# Substitutions in a minibinder against a DUF218 protein

The target was a DUF218 domain-containing protein from Ceratobasidiaceae.

Target sequence: MDHLIMVPGHAIWKGGDPSEYEKDSEWVLDVAQAGRGNPKAFYAHIAKGAELALADKNSLLVFSGGQTRKPTHLTEAQSYLSLALASKLLPTTSSDTFLRATTEDFALDSYQNLIFSIARFKERTGRYPNRITVVGFGVKKQRFEKLHARAIRWPVKSFSYVGVDVVDQVDLEVAEDGEHKNGFIPYMHDLYGCHDFLAAKRRSRNSAARFHPYYTSAPELVGLLDWCPPSRHLLFSGPLPWSRRA

Starting binder sequence: MRREAYNLTAELIEILRDYIRYLLRTGKISDRQYRRYSRTLDKLEAGNYSNEEVDDMMDDLIKL

A model of the two together, with the target as the first chain:
Amino acid sequence: MDHLIMVPGHAIWKGGDPSEYEKDSEWVLDVAQAGRGNPKAFYAHIAKGAELALADKNSLLVFSGGQTRKPTHLTEAQSYLSLALASKLLPTTSSDTFLRATTEDFALDSYQNLIFSIARFKERTGRYPNRITVVGFGVKKQRFEKLHARAIRWPVKSFSYVGVDVVDQVDLEVAEDGEHKNGFIPYMHDLYGCHDFLAAKRRSRNSAARFHPYYTSAPELVGLLDWCPPSRHLLFSGPLPWSRRA
Amino acid sequence: MRREAYNLTAELIEILRDYIRYLLRTGKISDRQYRRYSRTLDKLEAGNYSNEEVDDMMDDLIKL
């Protein structure tokens, strides 16, 4: 396997009737997500990720997102995989499994969705990916391509972001404003998400105090995982498995 | 310890210019704020800027 297909989670499916996936009541949502039709988008991301994984036998599908909601023990990632299986978006074999899908259960934000999914790919395959495809909201494309991939010095030609949306034009303008205010501008100012505004958001999402294993399982990434420069936007220049030059 | 320079590409600077144009068009910043931020971005692109000025702009944009 050489292709990471990553689907970042945005909420937690409760595990009810999969045919009711569109209903807000079937999800643990933040207040800002309620009444916006977001569950349709969550499902569309899951379905697109599954489609891409089935089309590429060298891919590993990784649903990524930690236990970010207080009223449940589930992670975003586990709930996304559960919905994919319950909705029959991933074929089961005689073993009742799909071996090219897994969960990354520790990420607390979009930067961690990327770096932790790379580490998870290494855990499952014994090697780092050559290509990354991220599936999510169209408004987040610039955040992933221009900031997150840049922060880890991922080669531009081997990073793709597939935007999948179900909103009308009015909702799109609101989503674009929210993306700039809450995502893109903060990550331009704090590239690794480890200071002030973004650090506080990351801490607020980890009330369960889940400790990730990637210092042990992906030791080549320790320098990057510990990187939090005082100047906020200084690129990590240490060695990386996908970079031959610093 | 010396502060490191801002490491923004020309592409990222242009994304910021588009965003402050949007903020002006939608009334979220004043014409005076727009001119100040545009001047800061010009200095950043030219390599002739202070970190404090760029930090102040970014902090303002986060607080909007």
């Amino acid at each position: 396997m050489d292709h990471l297909i990553m689907v970042p989670g945005h909420a937690i499916w409760k595990g009810g009737d999969p045919s009711e996936y569109e209903k807000d009541s079937e999800w643990v949502l933040d207040v800002a997500q309620a009444g916006r039709g977001n569950p349709k988008a969550f499902y569309a991301h899951i379905a697109k990720g599954a489609e891409l994984a089935l089309a590429d036998k060298n891919s590993l599908l990784v649903f990524s997102g930690g236990q970010t909601r207080k009223p449940t023990h589930l992670t975003e990632a586990q709930s996304y995989l559960s919905l994919a299986l319950a909705s029959k978006l991933l074929p089961t074999t005689s073993s009742d499994t799909f071996l090219r899908a897994t969960t990354e259960d520790f990420a607390l934000d979009s930067y961690q969705n990327l770096i932790f999914s790379i580490a998870r790919f290494k855990e499952r395959t014994g090697r780092y990916p050559n290509r990354i495809t991220v599936v999510g909201f169209g408004v987040k494309k610039q955040r992933f391509e221009k900031l997150h991939a840049r922060a880890i010095r991922w080669p531009v030609k081997s990073f793709s972001y597939v935007g999948v949306d179900v909103v009308d034009q009015v909702d799109l303008e609101v989503a674009e404003d929210g993306e700039h205010k809450n995502g893109f501008i903060p990550y331009m100012h704090d590239l690794y998400g480890c200071h002030d505004f973004l650090a506080a958001k990351r801490r607020s999402r980890n009330s369960a105090a889940r400790f990730h294993p990637y210092y042990t399982s992906a030791p080549e990434l320790v320098g990057l995982l510990d990187w939090c420069p005082p100047s906020r936007h200084l690129l990590f220049s240490g060695p990386l498995p996908w970079s031959r030059r610093a | 310890m010396r502060r490191e320079a801002y490491n923004l590409t020309a592409e990222l600077i242009e994304i910021l210019r588009d965003y402050i144009r949007y903020l002006l068009r939608t009334g979220k910043i004043s014409d005076r704020q727009y001119r100040r931020y545009s001047r800061t971005l010009d200095k950043l692109e030219a390599g002739n800027y202070s970190n404090e000025e760029v930090d102040d702009m970014m902090d303002d944009l986060i607080k909007l």

All structures were modeled, and the effects on binding are estimates that have not been tested experimentally.

## 1. Mutant E4K/Y19Q

In the starting binder, loop residue E4 lay against target S231, and Y19 in helix 1 against target H180 and I185. With E4K/Y19Q, the binder was predicted to bind worse. K4 found no stable partner. Q19 kept the tyrosine's neighbors and hydrogen-bonded to target D177 and H180, but binder N7 lost a hydrogen bond to target R150. Either substitution could have been responsible, and the starting design was retained.

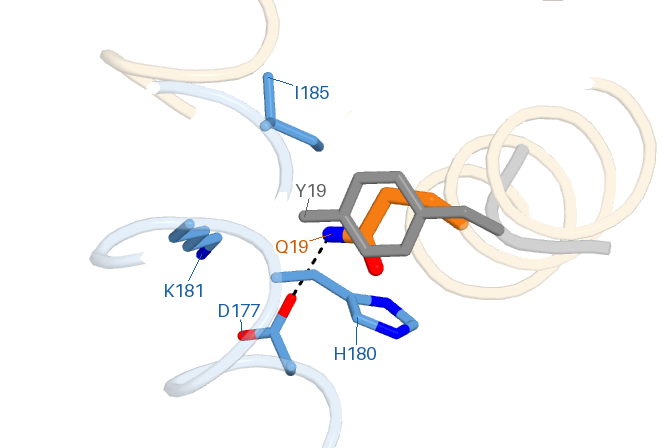
Y19Q near target D177, H180, K181 and I185, with the old side chain gray, the new one orange and target residues blue. Here and below, any dashes link polar atoms that lie close in one sampled model; the text goes by what most predictions agree on, which may be fewer bonds.

## 2. Mutant A5T/I62W

Binder loop residue A5 grazed target H233, while I62 in helix 3 nestled against target I185, P186, H189 and F197. For predicted binding, A5T/I62W was severely detrimental. No reliable complex emerged, and the pair was discarded. Tryptophan may have been too bulky for the space around I62.

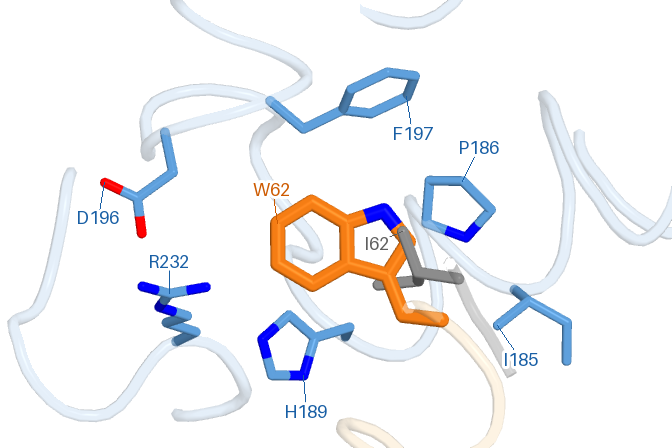
I62W with target I185, P186, H189, D196, F197 and R232.

## 3. Mutant A5T

A5T was next made alone, at the binder's marginal contact with target H233. Relative to the best design so far, it seemed to leave modeled complex formation unaffected. Threonine also only brushed H233 and was not kept. Its neutrality implicated I62W in the previous result.

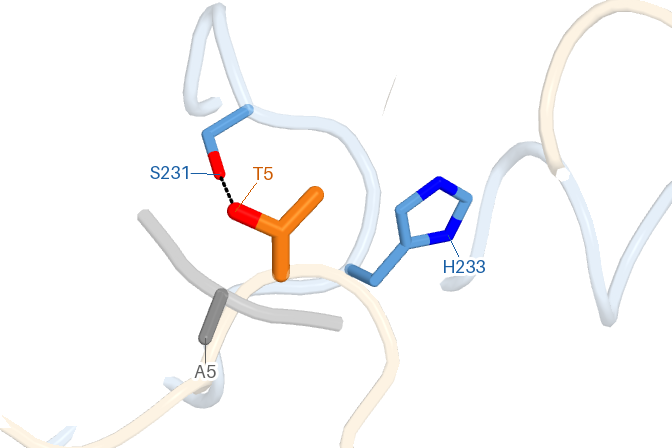
A5T beside target S231 and H233.

## 4. Mutant L16D

Binder L16, in helix 1, rested on target M188. With L16D, the binder was expected to bind far worse. The complex could not be modeled with confidence, and leucine stayed. Burying a carboxylate against methionine would cost hydration without supplying a polar partner, a likely explanation.

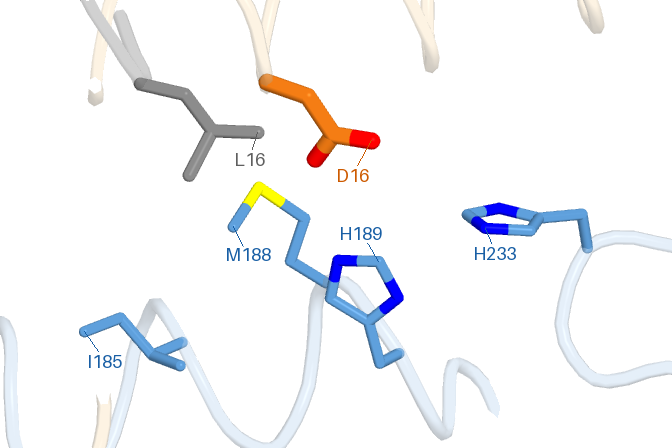
L16D among target I185, M188, H189 and H233.

## 5. Mutant Y19F/I62W

Binder Y19 contacted target H180 and I185, and binder I62 the patch spanning target I185, P186, H189 and F197. In the model, Y19F/I62W was highly detrimental to binding. No dependable binding arrangement appeared, and both were dropped. The shared I62W was the likelier cause, leaving the value of the Y19 hydroxyl unresolved.

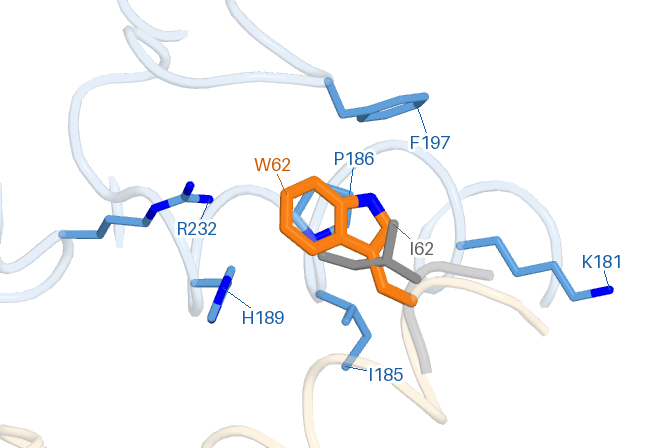
I62W with target K181, I185, P186, H189, F197 and R232.

## 6. Mutant I62V/L64Y

I62V shortened the binder side chain on that same patch, while L64Y replaced the terminal leucine, which skimmed target K181. Compared with the best design so far, the pair was predicted to disfavor complex formation. V62 reached target I185 and H189 but no longer P186 or F197, and Y64 remained peripheral. An underfilled patch was plausible, although neither substitution was tested alone. Neither was kept.

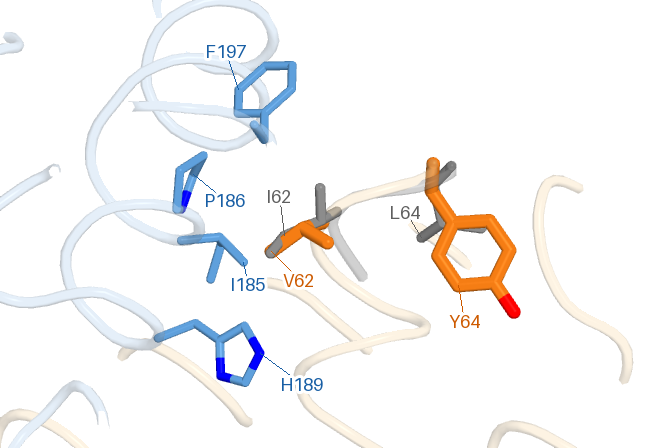
I62V/L64Y, with target I185, P186, H189 and F197.

## 7. Mutant L8Y

Binder L8, in the loop before helix 1, leaned on target M188. With L8Y, the binder was predicted to bind far better. Tyrosine preserved that contact and extended to target H233, which also gained a hydrogen bond from binder D55. The larger ring probably helped by bridging M188 and H233. This mutant became the best design so far.

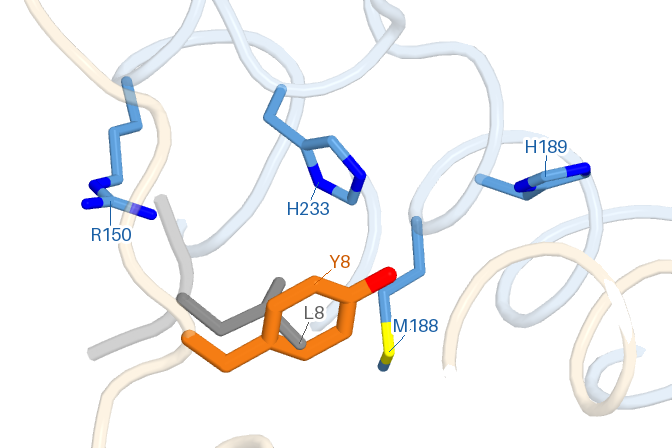
L8Y near target R150, M188, H189 and H233.

## 8. Mutant L12Q/K63Y

In the L8Y binder, L12 of helix 1 sat among target L147, F184 and M188, whereas K63 of helix 3 had no steady partner. For expected binding, L12Q/K63Y was detrimental. Q12 retained only target M188, while Y63 lay against target F197 and hydrogen-bonded to its backbone. A polar amide in a hydrophobic site may have outweighed those additions. The pair was set aside.

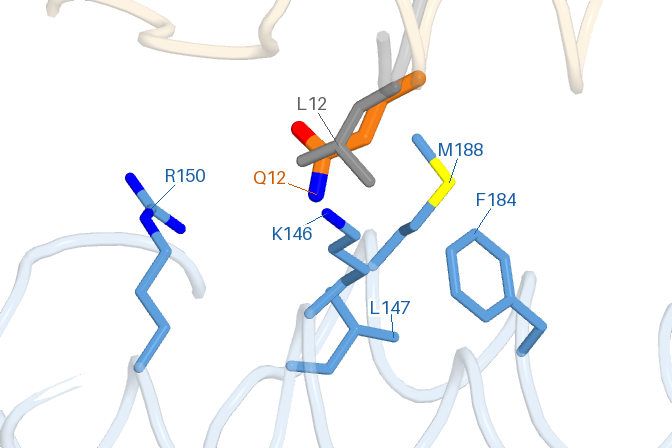
L12Q with target K146, L147, R150, F184 and M188.

## 9. Mutant E4N

Binder E4 now made only glancing contact with target L234. Relative to the best design so far, E4N appeared to leave modeled complex formation unchanged. N4 had no persistent partner, which probably explained the indifference. Elsewhere, binder Y8 gained a hydrogen bond to the target M188 backbone, while binder D55 lost its bond to target H233. L8Y alone was carried forward.

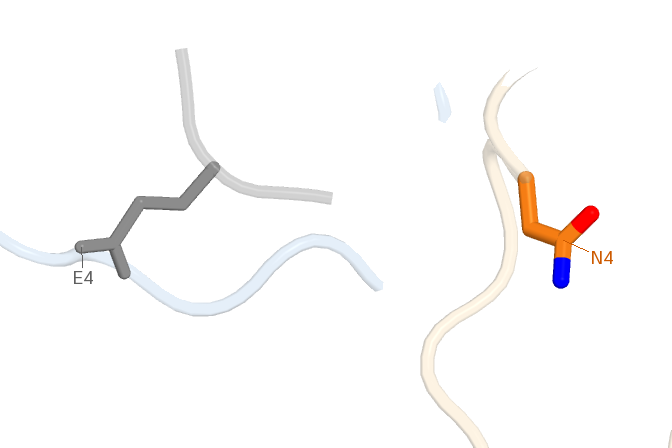
E4N, with the old binder superimposed on the new pose and no target residue near enough to draw.

## 10. Mutant A5T

In the L8Y background, binder A5 lightly touched target H233, L234 and L235. With A5T, the binder was predicted to bind about equally well. T5 settled against H233, but binder N7 lost its backbone hydrogen bond to target R150. These changes may have offset each other, and alanine remained.

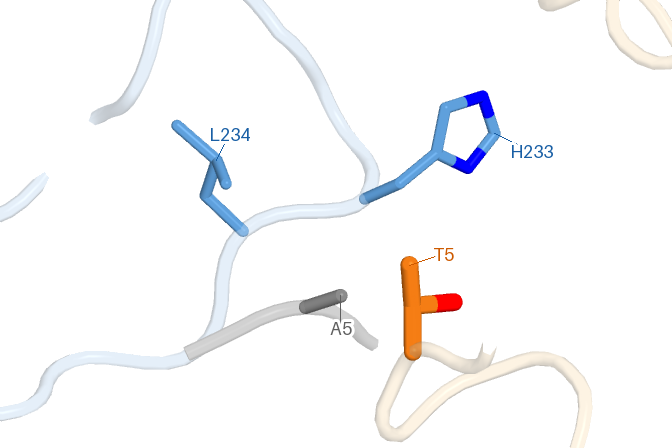
A5T beside target H233 and L234.

## 11. Mutant L12F

L12F put an aromatic ring where the binder's leucine met target L147, F184 and M188. As far as computed binding went, it was strongly detrimental. F12 touched target K146 and L147 but lost F184 and M188. Hydrophobicity alone was apparently insufficient, since the rigid ring seemed a poor fit. The mutant was rejected.

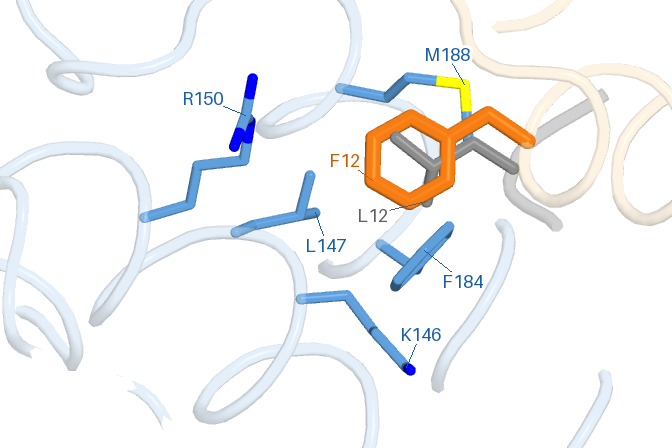
L12F with target K146, L147, R150, F184 and M188.

## 12. Mutant L12Y

L12Y placed a hydroxyl-bearing ring at the same binder position, facing target L147, F184 and M188. Against the best design so far, it was predicted to disfavor complex formation strongly. Y12 kept those partners, added target K146 and R150, and hydrogen-bonded to the K146 backbone. The contacts did not explain the loss, but all the position 12 variants together suggested a need for leucine's size and nonpolar shape. Leucine was retained.

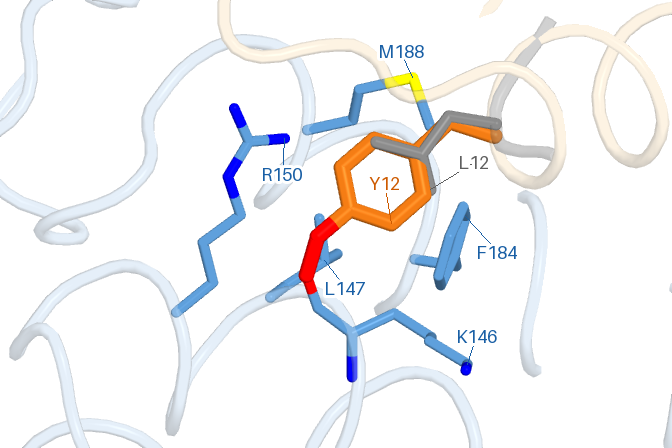
L12Y with target K146, L147, R150, F184 and M188.

## 13. Mutant A5M

A5M lengthened the binder side chain that skirted target H233, L234 and L235. With this substitution, the binder was expected to bind about as well as before. M5 merely brushed H233 and L234 and was not adopted. Like threonine, it suggested that position 5 was a tolerant site at the rim.

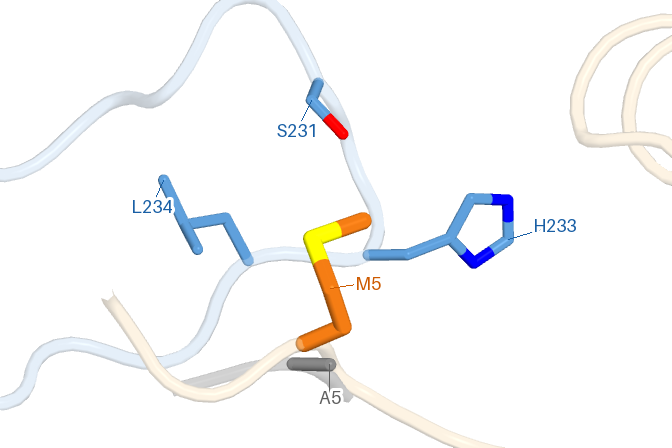
A5M near target S231, H233 and L234.

## 14. Mutant E4N/K63Y

E4N and K63Y were combined in the L8Y binder, where E4 grazed target L234 and K63 lacked a stable contact. For predicted binding, the pair was highly beneficial. N4 formed a backbone-to-backbone hydrogen bond with target L235 and lay against S237. Y63 again contacted target F197 and bonded to its backbone, while binder Y6 and Y8 gained hydrogen bonds to the target M188 backbone.

Because E4N alone had been neutral, the gain probably required Y63, but K63Y was never isolated and the two may have cooperated. The result also pointed to L12Q as the liability in mutant 8. This became the best design so far.

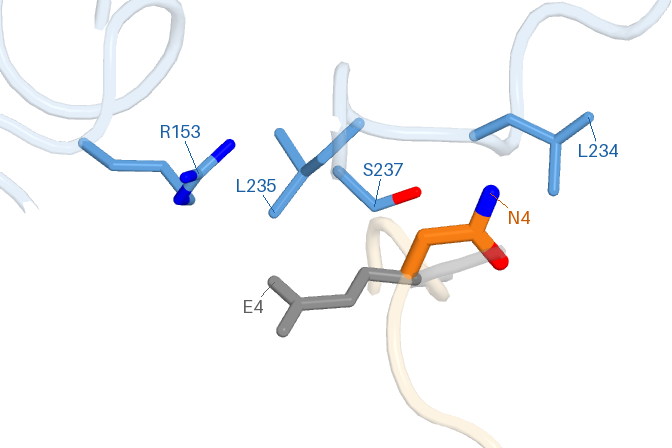
E4N with target R153, L234, L235 and S237.

## 15. Mutant Y19E/Y22M

In helix 1 of the updated binder, Y19 lay on target H180 and I185, and Y22 on target E173 and D177. Relative to that design, Y19E/Y22M seemed to disfavor modeled complex formation heavily. E19 kept only I185, M22 scarcely reached D177, and binder N4 lost its target contacts. Reduced aromatic packing and a new negative charge near acidic target residues were both plausible causes. Both tyrosines stayed.

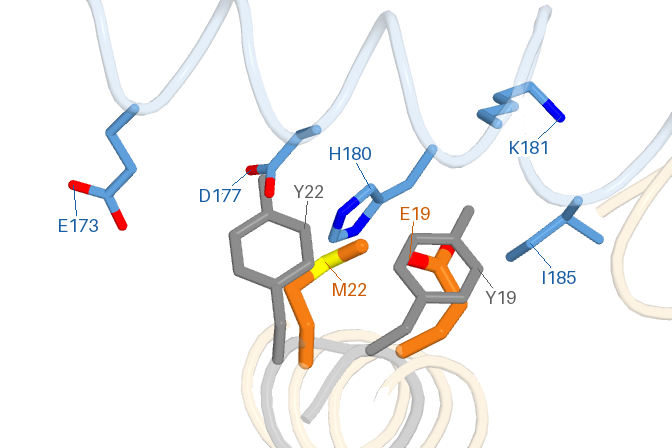
Y19E/Y22M with target E173, D177, H180, K181 and I185.

## 16. Mutant Y22F/V54F

Binder Y22 rested against target E173 and D177, and V54 in helix 3 against target H233. With Y22F/V54F, the binder was predicted to bind far worse. Both phenylalanines kept the original partners, but binder Y6 lost target H233, L234 and its hydrogen bond to the M188 backbone. F54 may have crowded the region around H233, although losing the Y22 hydroxyl could also have mattered. Neither was kept.

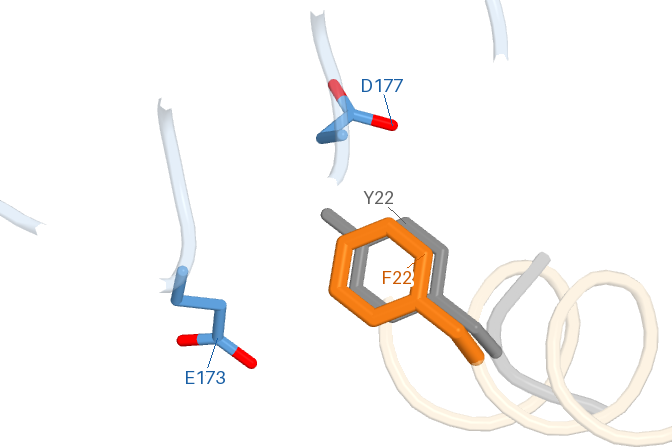
Y22F beside target E173 and D177.

## The final design and the target's preferences

The best design overall was E4N/L8Y/K63Y, predicted to bind far better than the starting binder through a confidently modeled interface.

Final binder sequence: MRRNAYNYTAELIEILRDYIRYLLRTGKISDRQYRRYSRTLDKLEAGNYSNEEVDDMMDDLIYL

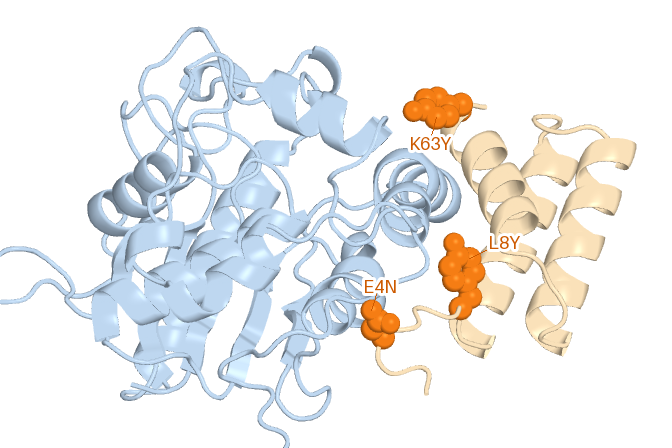
The final complex, with the target pale blue, the binder pale orange and side chains differing from the start as orange spheres.

The predictions favored a closely fitted nonpolar core: binder L12, I15 and L16 against target L147, F184 and M188, with binder M58 on target M188 and H189, and binder I62 on the patch from I185 to F197. Around it, they favored tyrosine at binder position 8 and, together with N4, at position 63, where ring packing accompanied hydrogen bonds to the target backbone.

Binder Y6, Y19 and Y22 supplied further aromatic packing. Binder D55 and D59 hydrogen-bonded to target H233 and H189, and salt bridges joined binder E11, R25 and K28 to target K146, E173 and D177, respectively, although none of these was tested alone. Binder position 5 tolerated threonine and methionine.

The predictions argued against aromatic rings at binder position 12 and aspartate at 16. Less directly, they disfavored glutamine at 12, tryptophan or valine at 62, replacing Y19 or Y22, and extra bulk at 54.